The target is the bacterial UPF0102 protein IMX26_04415.

Target sequence: MSYNIVLGARGEKLACKYLKHKGYKIIETNFRCKLGEIDIIAEHRDTLVFVEVKTRTGDKYGLPQEAITNHKKLKIKRTAQFYMASKHIDMQLFLFRFDCIALVLKKGSNRPEYFRHIKNIYL

Starting nanobody, numbered sequentially like the target rather than by an antibody scheme: QVQLQESGGGLVQPGGSLRLSCAASGDGFDDYIMGWYRQAPGHQRELVAVKYLRAGTRYTESVKGRFTISRDNARKMVYLQMNSLKPEDTAVYYCNAVLRLRILIRTGSGNYWGQGTQVTVSS

Backbone model:
Amino acid sequence: MSYNIVLGARGEKLACKYLKHKGYKIIETNFRCKLGEIDIIAEHRDTLVFVEVKTRTGDKYGLPQEAITNHKKLKIKRTAQFYMASKHIDMQLFLFRFDCIALVLKKGSNRPEYFRHIKNIYL
Amino acid sequence: QVQLQESGGGLVQPGGSLRLSCAASGDGFDDYIMGWYRQAPGHQRELVAVKYLRAGTRYTESVKGRFTISRDNARKMVYLQMNSLKPEDTAVYYCNAVLRLRILIRTGSGNYWGQGTQVTVSS
């Protein structure tokens, strides 16, 4: 398993712990289809929340919440729409949004040096 | 699971008022998002109002300021107060109960409808 896959899995685990502590209910992680991937799918206060987790190591310069390209935004939106359709979720009734969790990890530590939850990133 | 029975429909003149009631029976009423939908002949069923568990209420634009949804969990009742009624409000009104997202997605069930009650706004 590559270093980046292991790093991403550590970041996602921490993001899930954070979300649960904040009262989110995790529905599914690592949803994949032909259109793309979604790292975390959760429910919070009657809202379906699609979360992208960006993880960096502390030995890299720059913050992990860098701007997402229009192509990436469209891909994530299409993947979420597919998910909702496949689960027969009425988009007229249910609220949904897209969030990002950005974190920086030290090598060998599960305590992040940086952690930020950014809500509604695709307004 | 829950069963729903609407009442309070009828014939009313433009500018008049009606109060719709929805009686729920069965277990777990407090876990349902409650809503009112309407369907006019030749149209798709549309959301009118929803009372979320934690996110408050939402109304379709054409009824904002005129209609009020409320619920009484002790009596397992949901209400729709309809004021300043217009001919365009003429429809069959349906009560709807939907389990919170996490449970609905996990079980594939928990979306229930009443039989409907006719509202006619005519001089």

All structures and effects on binding here are computed, not measured, and may be mistaken.

The binder's R102, in CDR3, lies against target strand residues K25 and I27 and hydrogen bonds to E43 through its backbone. What follows from swapping R to K at position 102?

The swap is predicted to be tolerated, with no gain, so the parent sequence, meaning the best design so far, stays. Lysine keeps the target's I27 and E43 as partners and trades K25 for a hydrogen bond to the I26 backbone. Either long, positive side chain seems to serve.

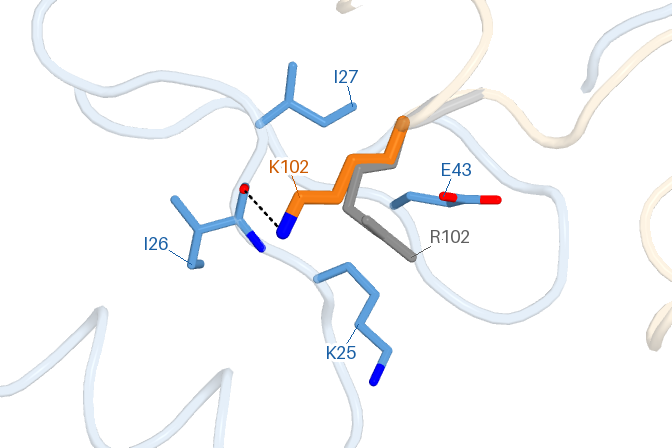
R to K at position 102 with target K25, I26, I27 and E43; the old side chain is gray, the new one orange and the target blue. Only one of the repeated predictions is pictured each time, with dashes for its possible hydrogen bonds; the text counts only contacts that most of the models share.

In CDR2, Y52 rests against target loop residues D46 and L95 and hydrogen bonds to the L93 backbone. How does Y to R at position 52 compare?

It ranks worse and is dropped. Arginine makes the same contacts, but the binder's R58 loses its hydrogen bond to the target's L93 backbone. A flat ring may support this partly nonpolar site better than a flexible, charged chain.

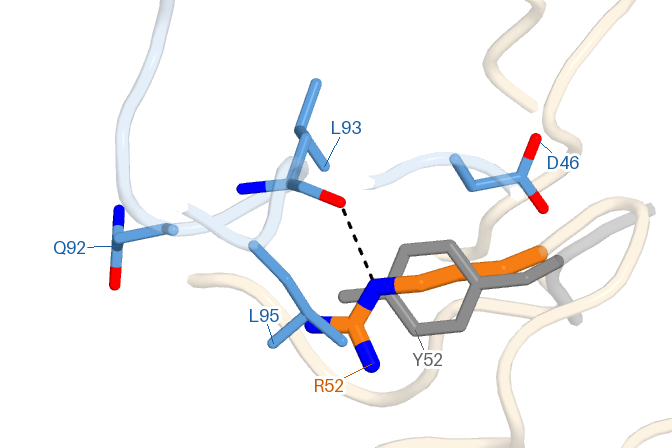
Y to R at position 52 with target D46, Q92, L93 and L95.

A55, also in CDR2, forms a backbone hydrogen bond to the target's D46. What does A to G at position 55 do?

The variant comes out behind in the prediction, and alanine stays. Glycine has no lasting contact with the target, and the binder's Y52 slips off target L95. Extra backbone freedom probably loosens the turn facing D46.

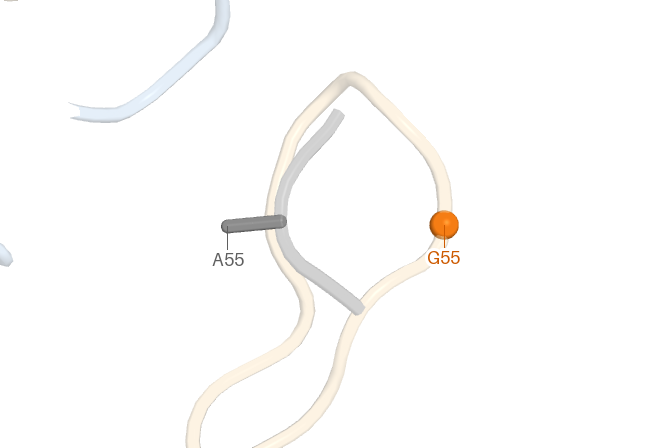
A to G at position 55, with the old binder overlaid on the new pose.

CDR2's R54 bonds through its backbone to the target's D46 while lying against R45, another positive residue. What is the effect of R to H at position 54?

The two designs are about level by the score, so the parent sequence stands. Histidine keeps the backbone bond, touches both target residues and removes the pairing of like charges. That repulsion apparently costs little, or its relief is offset by something else.

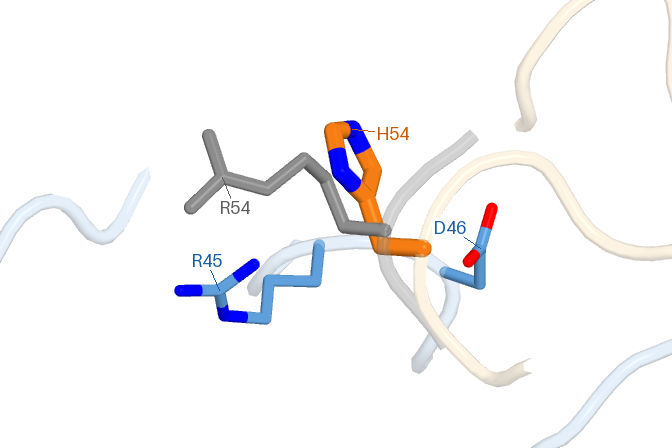
R to H at position 54 with target R45 and D46.

The next step returns to the binder's A55 and its backbone bond to target D46. How does A to F at position 55 fare?

It is inferior by the score and is set aside. The ring only grazes the target's R45 and D46, the backbone bond disappears, and the binder's Y52 again leaves L95. This turn seems unable to hold its position with so bulky a residue.

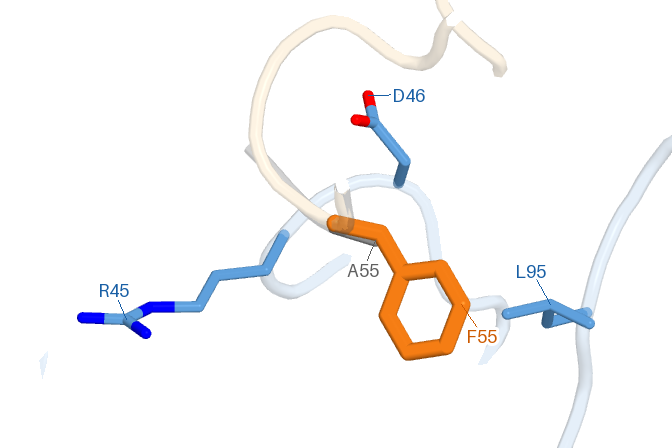
A to F at position 55 with target R45, D46 and L95.

L104, in CDR3, leans on F94 in a nonpolar target loop. What comes of L to F at position 104?

The swap is predicted to be advantageous and enters the parent sequence. Phenylalanine still meets the target's F94, and a broad aromatic face may fit there better. The contacts alone do not explain the gain: the binder's I33 loses its packing on F94, and L101 gives up both I89 and its backbone bond to E43.

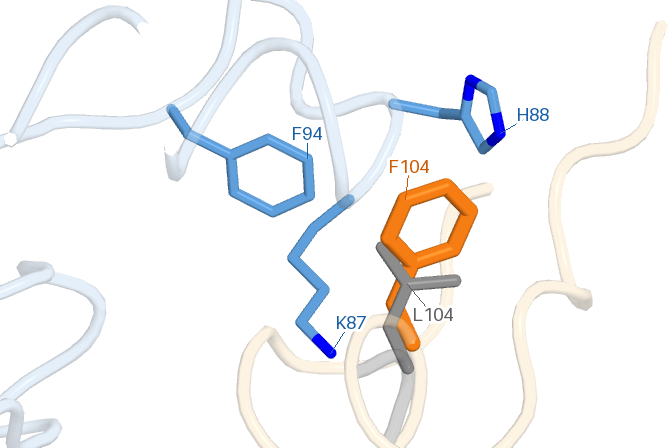
L to F at position 104 with target K87, H88 and F94.

CDR3's V98 sits against the target's L93 and F94. With F104 in place, how does V to I at position 98 rank?

It ranks about the same, and valine is retained. Isoleucine covers the same pair, while the binder's R102 gains contact with target E43. Both side chains are branched and nonpolar, and the extra carbon seems to add little.

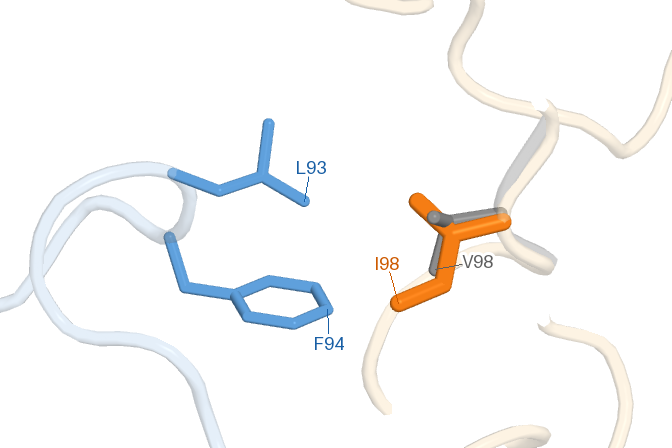
V to I at position 98 with target L93 and F94.

I105, farther along CDR3, touches the target's I27 on a strand, K87 on a helix and I89 in a loop. What happens with I to D at position 105?

This is predicted to be severely damaging and is discarded. The variant cannot be placed on the target with confidence, so its contacts are unknown. Aspartate could in principle pair with K87, but the likely problem is putting a charge between isoleucines, where it would shed water with little compensation.

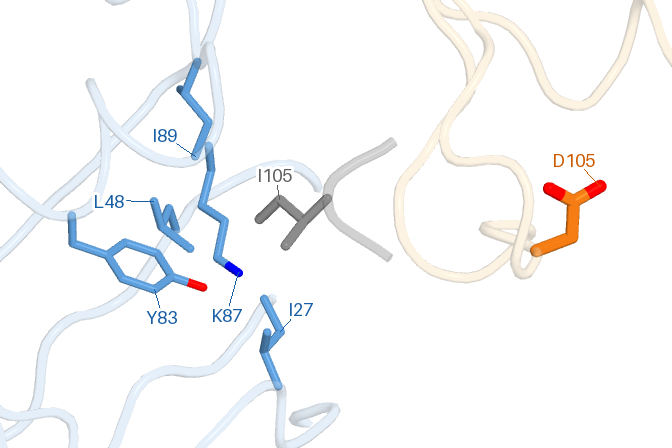
I to D at position 105, overlaid on the earlier design's pose, with target I27, L48, Y83, K87 and I89.

V50, in CDR2, touches the target's L93. Where does V to I at position 50 leave the design?

The prediction has it roughly even with the parent sequence, which is kept. Isoleucine still meets L93, suggesting room for either branched side chain. The binder's R58 loses its bond to the L93 backbone, so that loss alone probably does not explain the earlier result at position 52.

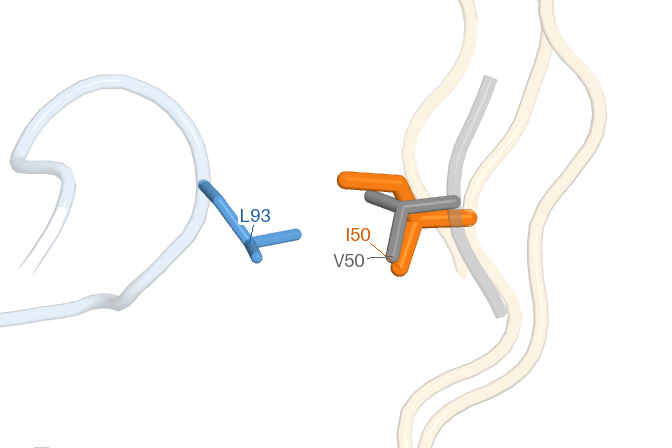
V to I at position 50 with target L93.

The binder's A55 still bonds through its backbone to target D46. What does A to G at position 55 do now that the parent sequence carries F104?

Again it ranks worse and is not kept. Glycine holds no stable contact, although the binder's I33 returns to target F94. The repeated result supports the idea that this turn benefits from a side chain that restrains its backbone.

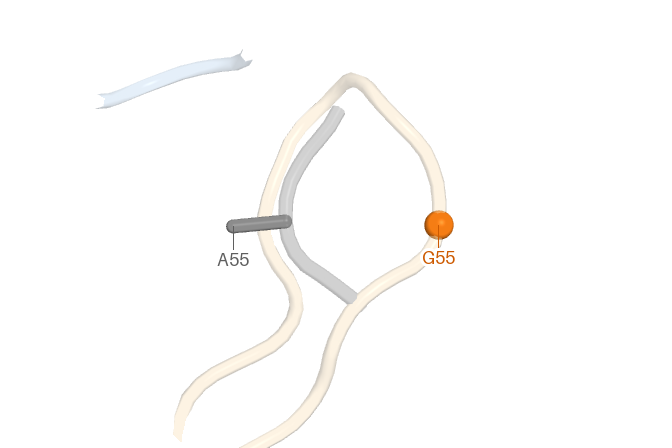
A to G at position 55 in the F104 design, with the old binder overlaid on the new pose.

The binder's F104 lies against the target's F94. How does F to G at position 104 turn out?

It comes out behind in the prediction, so phenylalanine remains. Glycine no longer engages the target, and the neighboring I105 loses target K87, though the binder's I33 regains F94. The ring probably both covers nonpolar surface and steadies this part of CDR3.

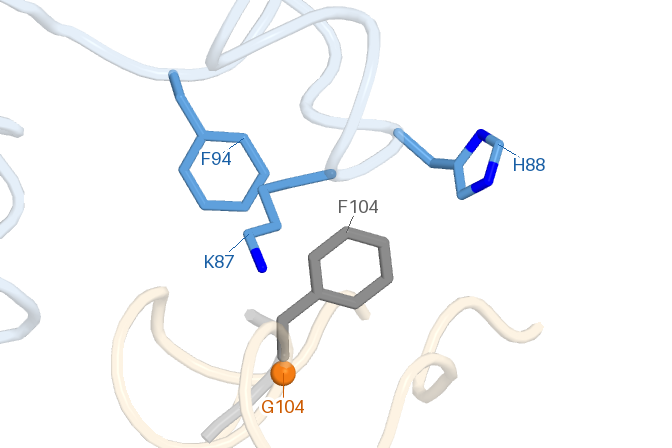
F to G at position 104 with target K87, H88 and F94.

Another step concerns the binder's A55, whose contact is the backbone bond to target D46. What about A to T at position 55?

The swap is predicted to be tolerated, without enough benefit to replace alanine. Threonine preserves the backbone bond, adds a side-chain hydrogen bond to D46 and touches both D46 and L95. A small polar group evidently fits, but its new bond may only repay the cost of leaving water.

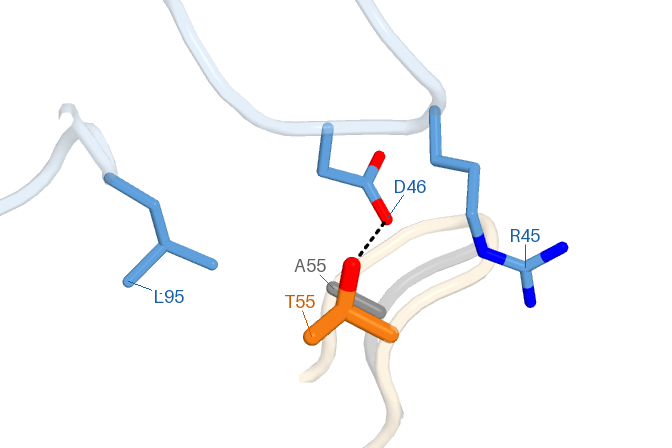
A to T at position 55 with target R45, D46 and L95.

Back in CDR3, F104 has the target's F94 as its partner. What results from P in place of F at position 104?

The variant is inferior by the score and is dropped. Proline makes no consistent contact, and the interface shifts. The binder's I33, L101 and I103 pick up target F94, I89 and K25, respectively, while Y52 leaves D46, L101 leaves E43 and R58 loses its bond to L93. Proline likely reshapes the loop as well as removing the aromatic surface.

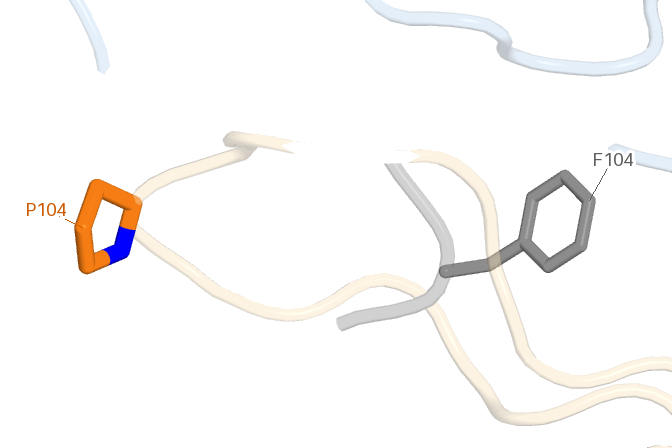
F to P at position 104, with the old binder overlaid on the new pose.

CDR3's L99 only brushes the target's F94, while F104 rests against it. How do L to G at position 99 and F to M at position 104 perform together?

The pair ranks worse, and neither swap is kept. Glycine is out of steady contact, methionine still reaches F94, and the binder's L101 recovers its backbone bond to target E43. A looser loop or the missing ring could be responsible; this step cannot separate them.

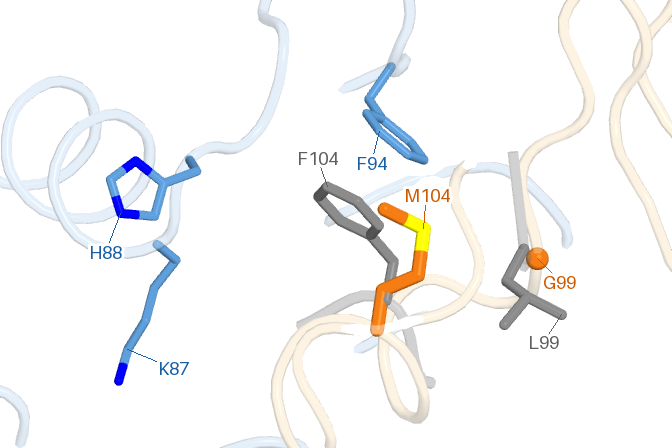
F to M at position 104 and L to G at position 99, with target K87, H88 and F94.

I33, in CDR1, just skims the target's D46, L93 and F94. The binder's R54 lies beside the like charge of target R45, with a backbone bond to D46. What do I to Y at position 33 and R to K at position 54 do together?

They come out far ahead in the prediction, and both join the parent sequence. Tyrosine hydrogen bonds to D46 and lies against D46 and F94, while lysine touches R45 and D46 and bonds to both through its backbone. The binder's L101 also gains target T47 and R102 gains E43, though R58 loses its bond to L93. A ring with a hydroxyl plausibly suits a spot where nonpolar and acidic surfaces meet, but neither swap is tested alone, so the credit belongs to the pair.

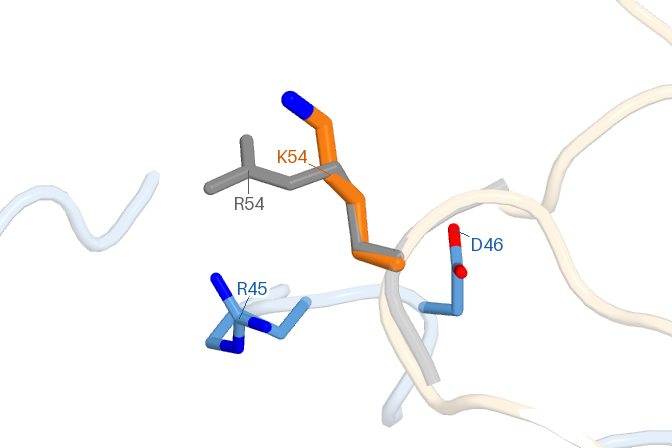
R to K at position 54 with target R45 and D46.

CDR3's L101 now contacts the target's E43, T47, L48 and F94. What is the outcome of L to V at position 101?

It is superior by the score and is carried forward. Valine keeps all of these but T47. The binder's R100 forms a salt bridge with target E43, R102 gains I27 and A55 settles against D46, although Y33 loses a hydrogen bond to D46. The shorter side chain may let CDR3 seat more closely on the target's strands.

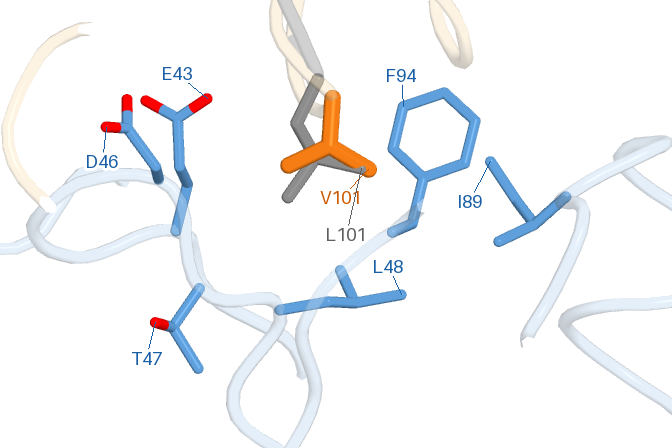
L to V at position 101 with target E43, D46, T47, L48, I89 and F94.

The binder's Y52 still touches target D46 and L95 and bonds to the L93 backbone, while A55 rests on D46 and bonds to it through its backbone. How do Y to R at position 52 and A to S at position 55 compare?

The combination is predicted to be damaging, and the parent sequence stands. Both new residues keep the old contacts. The binder's R100 gains a hydrogen bond to the target's R45 backbone, but V50 loses L93. Arginine is the likelier cause, having ranked worse alone, although serine's share is unknown.

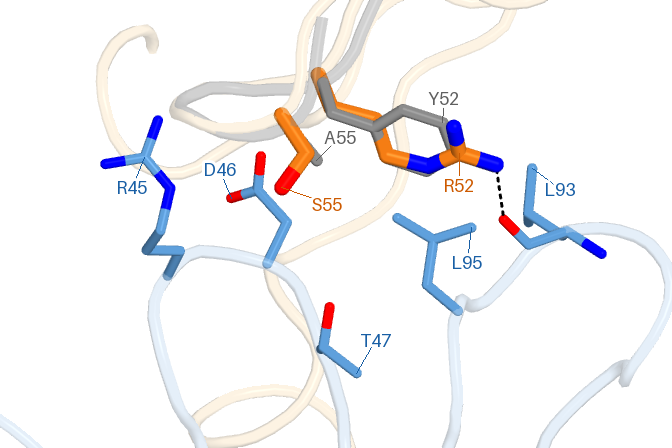
Y to R at position 52 and A to S at position 55, with target R45, D46, T47, L93 and L95.

The best design overall carries Y33, K54, V101 and F104. It ranks far better than the start, and its interface is predicted with confidence.

Final sequence: QVQLQESGGGLVQPGGSLRLSCAASGDGFDDYYMGWYRQAPGHQRELVAVKYLKAGTRYTESVKGRFTISRDNARKMVYLQMNSLKPEDTAVYYCNAVLRVRIFIRTGSGNYWGQGTQVTVSS

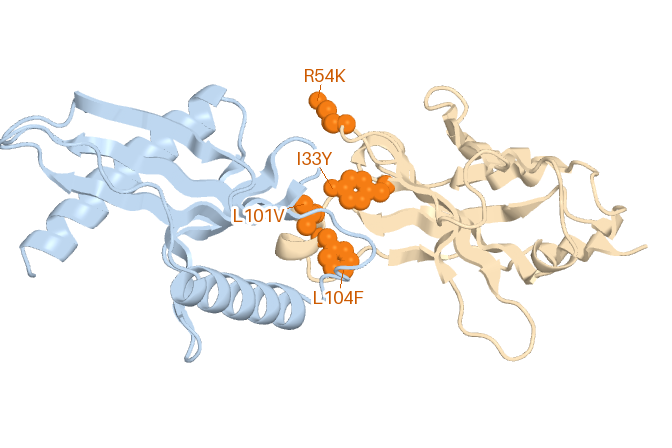
The final complex, with the target pale blue, the binder pale orange and side chains that differ from the start as orange spheres.

For this target, the predictions favor nonpolar coverage around F94, bordered by hydrogen bonds and salt bridges. Binder position 104 does best with phenylalanine, which in the final model reaches target H88, I89 and F94. Compact valine is preferred to leucine at 101, and isoleucine suits 105, against target I27, L48, K87 and I89. Valine or isoleucine serves at 50 and 98, beside target L93.

Around the target's D46, the models favor backbone hydrogen bonds from binder positions 53 to 55, tyrosine at 52, and alanine or threonine at 55. Tyrosine at 33 with lysine at 54 is favored as a pair. The arginines at 100 and 102 form salt bridges with target E43, and lysine is tolerated at 102.

The predictions argue most strongly against aspartate at binder position 105. They also disfavor glycine or proline at 104, glycine or a bulky ring at 55, and arginine at 52.